Researcher: The target is an Appr-1-p processing enzyme family protein from Coprothermobacter: MKVFLFKGDLTTLDVDAVVNAANGIGPMGGGVAYAIKKVGGHEIEQEAIKRCQEEGPFKPGQVYVTTGGSRWKYVIHAVTMMYPAEPADYDSAGEALAKAIKKAVDLGVTSVAVPALGMGVGGLEPRALAQVYANVFKRLKDEPLNIVVSAFDKTFLMELISALD

The starting binder is a nanobody: QVQLQESGGGLVEAGGSLRLSCLGSGLISDLYVVGWFRQAPGKEREFVASILIESGSTNYADSVKGRFTISRDNAKNTVYLQMSSLKPEDTAVYYCAGVRYGGGPVWGQGTQVTVSS

Predicted structure:
């Protein structure tokens, strides 16, 4: 598994799939979810809501897959909170990341972009989340996938570089 | 720029009712969702109820279903939590929170609700 870091907007990356920082009920109004809907189209959100109504609400740490709309092959929704505005937790963020990576491999994609799950709306701290990410990437090092970690927060990216060293 | 301010907390007897208000200093239509959370002494903050501002779709914690109702009045720039059949275990500081479109959370400062037996 190759890990790349990008300081910027996840939706600008040319990748097969994108990971959404999702709630468990589907609506994509906040944070990176809104950016994904804006770029990929509202059919992504329509499918997310339908999936959550039929199979959910999804718990933190779970993942599910929707269309990628007009921009990507897939969106992998990594659930960091059941209801919007809930605080996230580090264990669920790490579990959601690991499941999103494995789901990407199972979908047969070769490239995926992932945000800083649980930061922003979820309230997780950059340094602690970077350690969680580094631990997940070390456990899954042999997966046949290129991962781009996209964030605006420089501290998160710099701590992740240091932790992967 | 939206700021949230809770009001309507106080002391109420068990079985009673109380209505909390969450007033936005800016337009609450800039928020995608508004919700209520509560924190009892020595416990973690927990979800109570939420409303999607555009659609009016609501969600409730199991512990309050059938007793609490969340609603919005966009003209008054306010979200309400109507609490009925109150129990001593509903005693907590109640927080209003919202999520901006494309942004992060906005929290109010909290209002105390105390339910006496």
């Amino acid at each position: 598994m190759k890990v790349f870091l990008f300081k910027g907007d996840l939706t600008t990356l040319d990748v097969d799939a994108v990971v959404n920082a999702a709630n468990g009920i589907g609506p994509m109004g906040g944070g990176v979810a809104y950016a994904i809907k804006k770029v990929g189209g509202h059919e992504i959100e329509q499918e997310a809501i339908k999936r959550c109504q039929e199979e959910g609400p999804f718990k933190p740490g779970q993942v599910y897959v929707t269309t990628g709309g007009s921009r990507w092959k897939y969106v992998i929704h990594a659930v960091t909170m059941m209801y919007p505005a809930e605080p996230a937790d580090y264990d669920s963020a790490g579990e959601a990341l690991a499941k999103a990576i494995k789901k990407a491999v199972d979908l047969g994609v070769t490239s995926v972009a992932v945000p800083a799950l649980g930061m922003g709306v979820g309230g997780l701290e950059p340094r602690a989340l970077a350690q969680v990410y580094a631990n997940v990437f070390k456990r899954l090092k042999d997966e046949p996938l290129n991962i781009v970690v996209s964030a605006f927060d420089k501290t998160f990216l710099m701590e992740l570089i240091s932790a992967l060293d | 720029q939206v700021q949230l301010q809770e009001s309507g907390g106080g002391l109420v007897e068990a079985g009673g009712s109380l209505r909390l208000s969450c007033l936005g200093s800016g337009l609450i239509s800039d928020l995608y969702v508004v919700g209520w959370f509560r924190q009892a002494p020595g416990k973690e903050r927990e979800f109570v109820a939420s409303i999607l501002i555009e659609s009016g779709s609501t969600n409730y914690a199991d512990s309050v279903k059938g007793r609490f109702t969340i609603s919005r009045d966009n003209a008054k720039n306010t979200v309400y939590l109507q609490m009925s059949s109150l129990k001593p275990e509903d005693t907590a500081v109640y927080y209003c929170a919202g999520v901006r479109y494309g942004g992060g959370p906005v929290w109010g400062q909290g209002t105390q609700v105390t339910v006496s037996s």

Where is the site?

Modeller: It spans target loop residues, including I25, P27 to G30, P57 and Y83 to E86, and helix residues, including H42, E45, I49 and Q53. Nanobody numbering is sequential. Nothing here is measured in a lab: structures are predicted, and each effect is judged by how a computer model rates the interface. The starting nanobody, our first baseline, has no reliable placement on the target.

Researcher: What does Y32R in the binder's CDR1 do?

Modeller: It is predicted to weaken binding. An aromatic ring gives way to a flexible cation, but neither version docks convincingly, so contacts cannot explain the result.

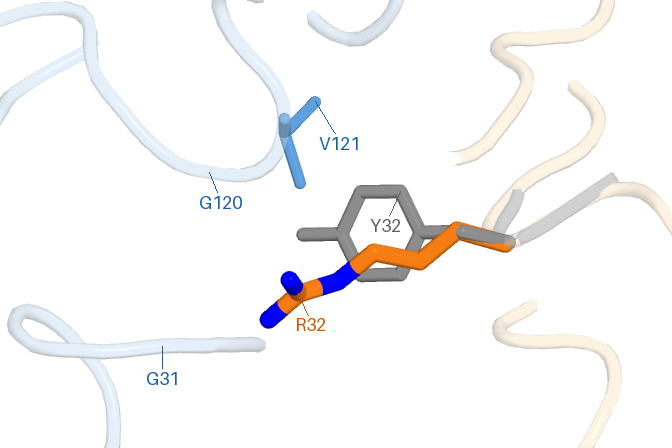
Y32R near target G31, G120 and V121, overlaid on the new pose, with the old side chain gray, the new orange and target residues blue. Dashes in these pictures mark polar contacts in a single prediction; some don't hold up in repeat predictions, and the text doesn't count them.

Researcher: And V99W, G103Q and P105M together in CDR3?

Modeller: Predicted affinity falls. All three add bulk, but the pose stays uncertain and their effects cannot be separated.

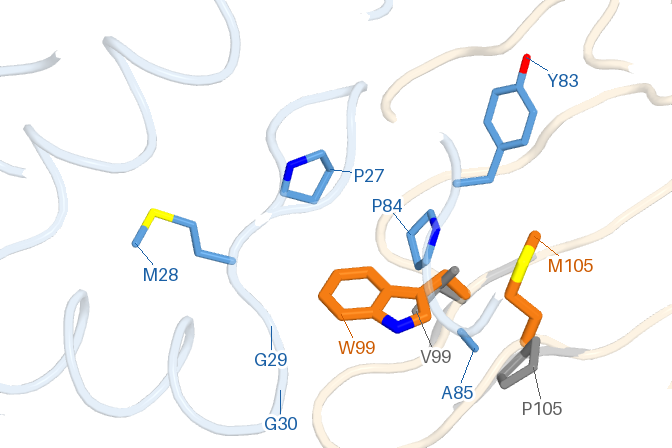
V99W and P105M, overlaid on the new pose, near target P27 to G30 and Y83 to A85.

Researcher: What about V99E alone?

Modeller: That mutation is computed to be unfavorable. It puts an acid in place of a small hydrophobic residue, with no dependable contacts to interpret.

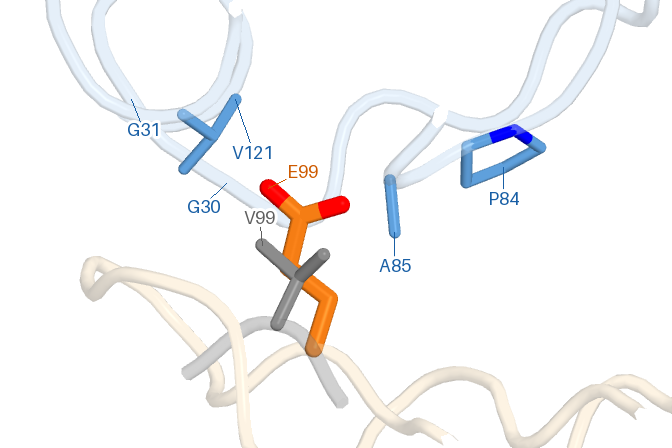
V99E near target G30, G31, P84, A85 and V121.

Researcher: How does N59K in CDR2 fare?

Modeller: The modelled interaction gets weaker. With this longer, positively charged side chain, the nanobody still has no clear placement.

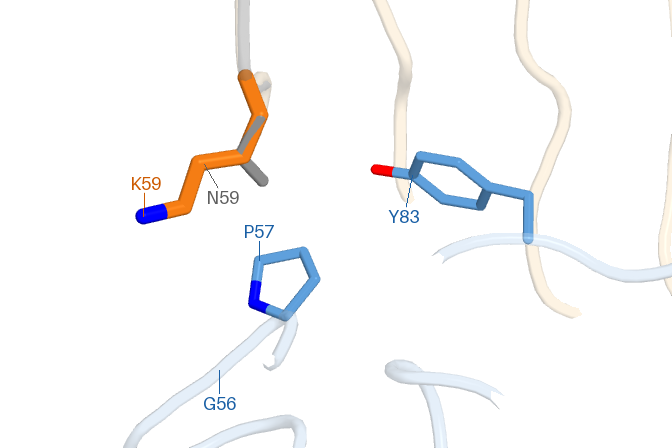
N59K, overlaid on the new pose, near target G56, P57 and Y83.

Researcher: And G102L in CDR3?

Modeller: Predicted affinity drops. Leucine allows fewer backbone shapes than glycine, but without a trustworthy pose the cause is unknown.

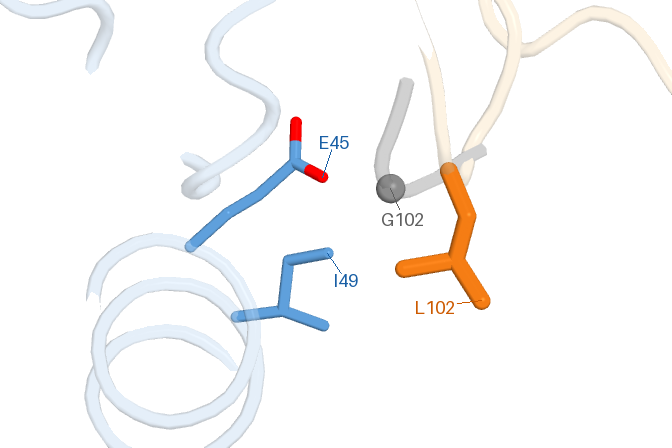
G102L, overlaid on the new pose, near target E45 and I49.

Researcher: What happens with S57Y in CDR2?

Modeller: It is predicted to strengthen binding, and a credible pose appears. Y57 rests against target I49 and Q53, probably giving that helix a broad packing surface that serine cannot offer. This design becomes the baseline.

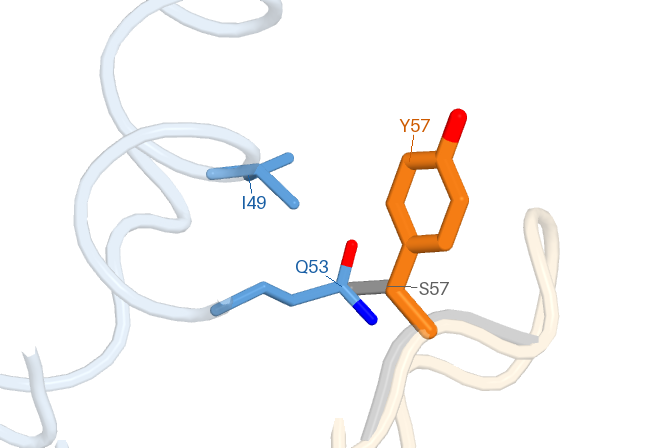
S57Y, overlaid on the new pose, beside target I49 and Q53.

Researcher: What does Y32R do on this baseline?

Modeller: Predicted affinity falls sharply. Binder Y32 lies against target P27, G29 and P84, and with arginine the pose becomes unreliable. At this stage the interface may depend on that ring meeting the prolines.

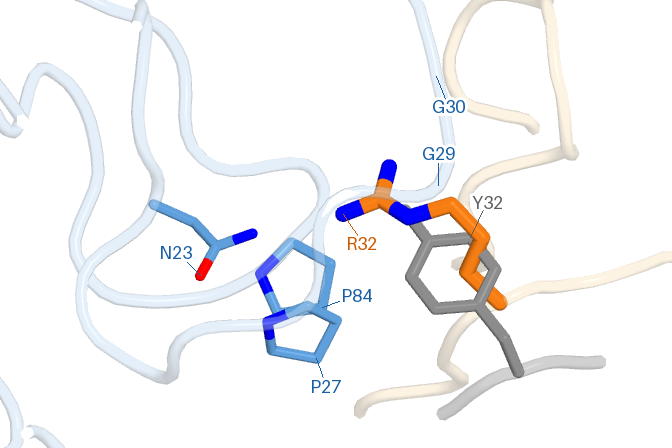
Y32R near target P27, G29, G30 and P84.

Researcher: How about Y57N and T58L in CDR2, with P105L in CDR3?

Modeller: The combination is computed to be unfavorable. In the baseline, Y57 meets target I49 and Q53, the T58 backbone hydrogen-bonds to Q53, and P105 touches A85. The variant has no dependable pose. Losing the ring is a plausible cause, though any of the three could contribute.

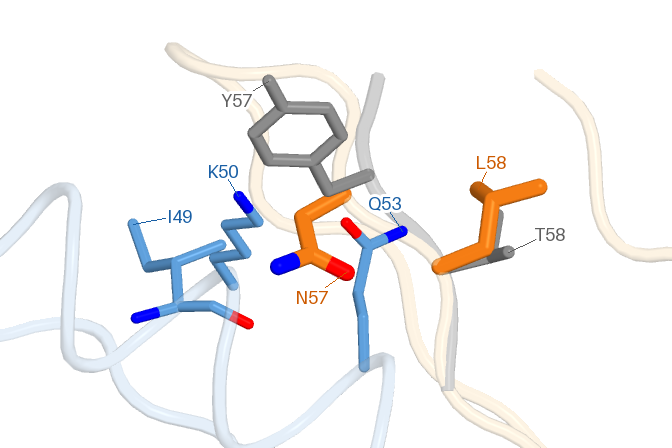
Y57N and T58L, overlaid on the earlier pose, near target I49, K50 and Q53.

Researcher: And V33W in CDR1?

Modeller: The modelled interaction gets stronger. Valine touches target Y83 and P84, while tryptophan keeps only P84 as the pose shifts. Binder W107 gains target A85, but Y32 loses P84, F47 loses M82, and the G35 backbone loses its hydrogen bond to Y83. The large ring may seat better on proline, although these contacts alone do not explain the gain. W33 joins Y57 in the baseline.

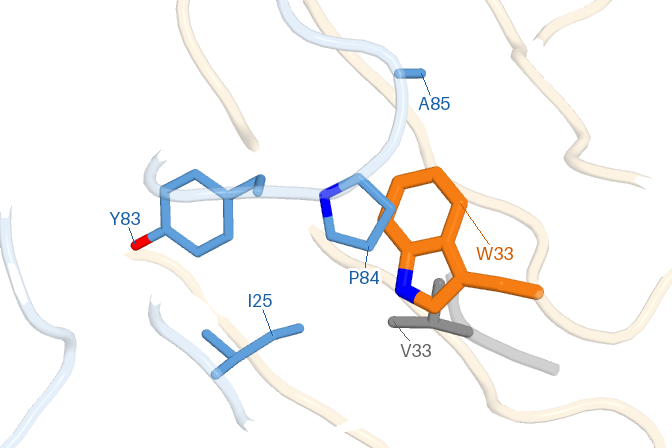
V33W near target I25, Y83, P84 and A85.

Researcher: What does N59Y do?

Modeller: Predicted affinity rises greatly. Asparagine only grazes target I25, whereas tyrosine nestles against I25, P57 and Y83, and binder W33 also reaches I25. A large ring seems well suited to this hydrophobic and aromatic cluster. Y59 is carried forward.

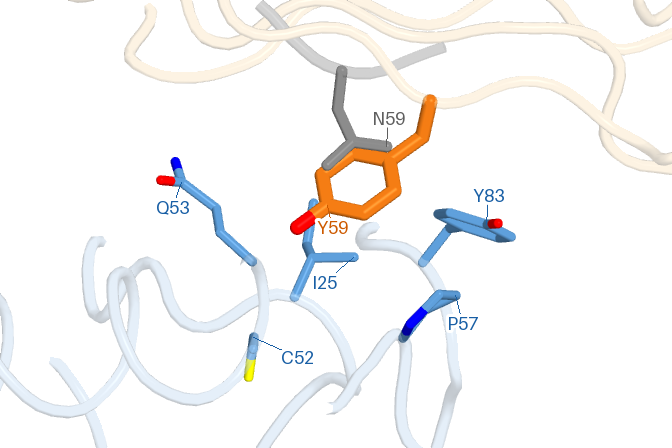
N59Y among target I25, C52, Q53, P57 and Y83.

Researcher: What about Y32R, L52V and V99E together, one in each CDR?

Modeller: Together they are predicted to strengthen binding, and all three enter the baseline. R32 keeps the tyrosine's contact with target G29 but loses P27. V52 retains leucine's contact with P27 and adds I49. E99 lies against G29, where valine merely brushed P84.

Elsewhere, binder W33 trades target I25 for P27 and A85, E54 gains a hydrogen bond to H42, and F37 loses E86. The smaller V52 may let the surfaces settle differently, but no single mutation can be credited. Y32R and V99E are each computed to be unfavorable alone on earlier baselines, so context appears to matter.

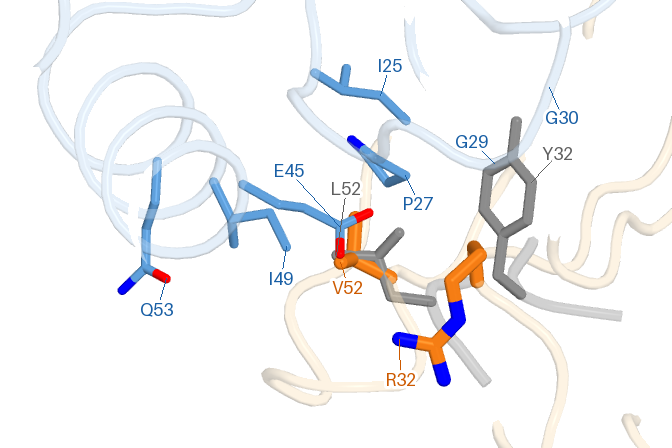
Y32R and L52V near target P27, G29, E45 and I49.

Researcher: How does Y59V compare?

Modeller: The modelled interaction gets much weaker. Valine keeps target Y83 but loses I25 and P57, presumably being too short to span them. Binder E54 also loses I49. Y57 gains packing and a hydrogen bond to the backbone of target C52, which does not compensate.

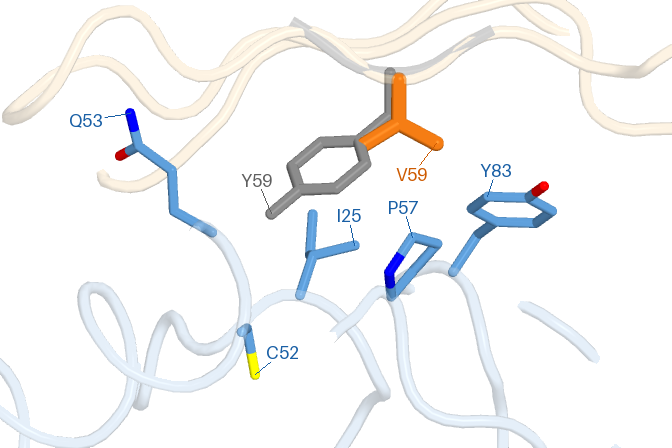
Y59V near target I25, P57 and Y83.

Researcher: And W33A?

Modeller: It is computed to be strongly unfavorable. Tryptophan covers target P27, P84 and A85, and with alanine no reliable pose remains. A methyl group probably cannot bridge those two loops.

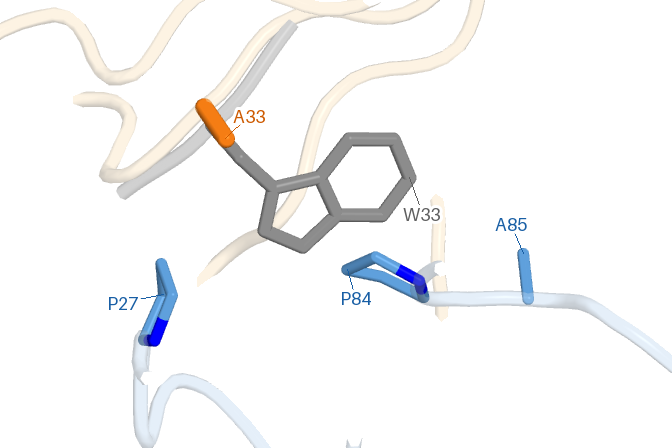
W33A, overlaid on the earlier pose, near target P27, P84 and A85.

Researcher: What happens with Y59F?

Modeller: Predicted affinity falls steeply, and the placement becomes uncertain. Phenylalanine removes only the hydroxyl, so a ring alone seems insufficient. Y59's contacts with target I25, P57 and Y83 include no identified hydrogen bond, leaving the size of this loss unexplained.

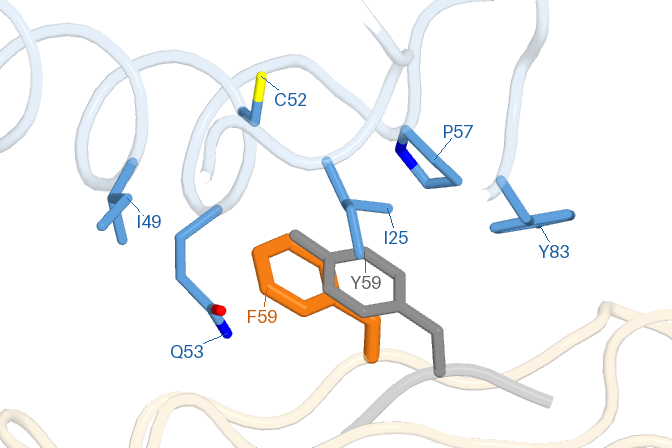
Y59F near target I25, C52, P57 and Y83.

Researcher: And Y59L?

Modeller: It is predicted to weaken binding greatly, also without a credible pose. Leucine is hydrophobic but lacks both ring and hydroxyl. Taken with the other variants, this suggests that target I25, P57 and Y83 suit tyrosine's particular shape and polarity.

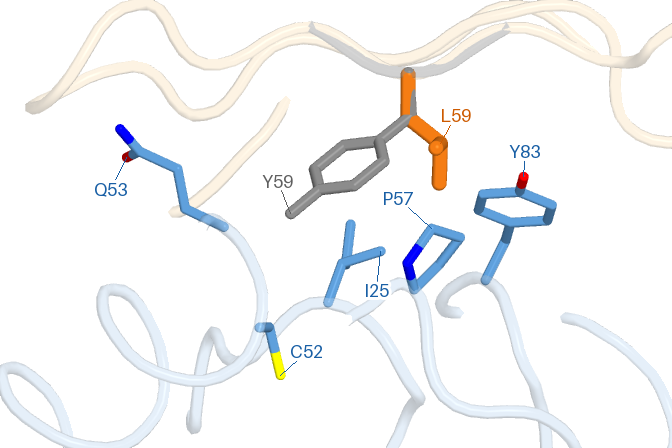
Y59L, overlaid on the earlier pose, near target I25, P57 and Y83.

Researcher: What does R32N do?

Modeller: The modelled interaction gets weaker. Arginine touches target G29, while the shorter, neutral asparagine touches P27 instead. Reach or charge may matter in this setting, but the contacts do not settle which. R32 stays.

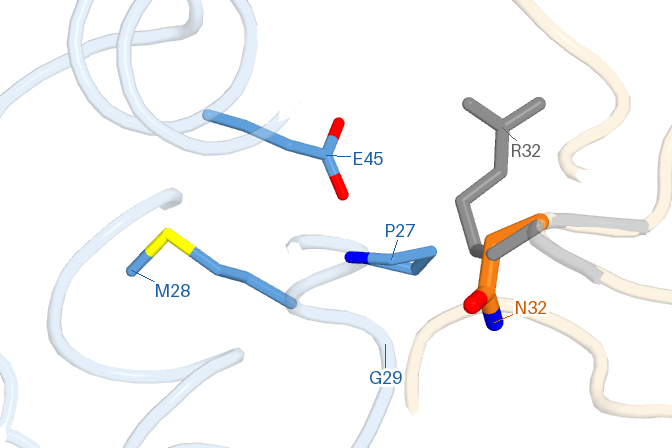
R32N near target P27, M28, G29 and E45.

Researcher: Which design is best overall?

Modeller: The one carrying Y32R, V33W, L52V, S57Y, N59Y and V99E. Its predicted binding is far stronger than the start's, and its interface is confidently modelled.

Its sequence is: QVQLQESGGGLVEAGGSLRLSCLGSGLISDLRWVGWFRQAPGKEREFVASIVIESGYTYYADSVKGRFTISRDNAKNTVYLQMSSLKPEDTAVYYCAGERYGGGPVWGQGTQVTVSS

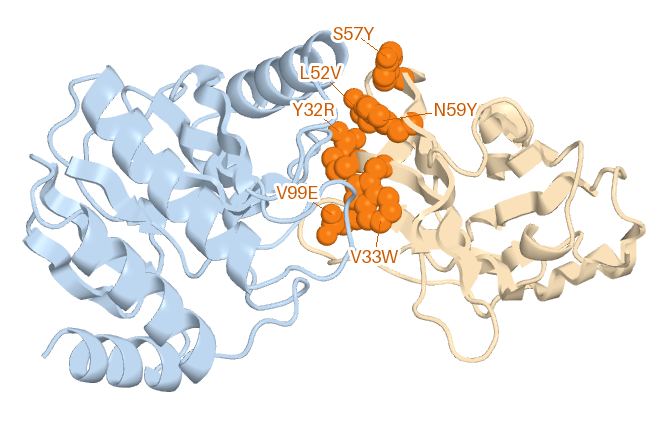
The final complex, with the target pale blue, the binder pale orange and side chains that differ from the start as orange spheres.

Researcher: What does this target want from a binder?

Modeller: The predictions favor large aromatic side chains on its prolines and neighboring residues: tyrosine at binder 59 against target I25, P57 and Y83, tryptophan at 33 across P27, P84 and A85, and tyrosine at 57 against Q53. They also favor R32, V52 and E99 as a set, with the charged residues beside target G29 and the compact valine against P27 and I49.

Unchanged binder residues complete the modelled interface. Y101 contacts target M28, G29, Y34, K37 and E45, hydrogen-bonding to E45, while G102 makes a backbone-to-backbone hydrogen bond with G29. P105 and framework W107 meet A85, and framework F47 meets Y83. E54 hydrogen-bonds to H42 but sits near the like-charged E45, a possible liability.

The predictions argue against shrinking W33, replacing Y59 even with phenylalanine, putting asparagine at 32, or introducing R32 or E99 without the accompanying mutations.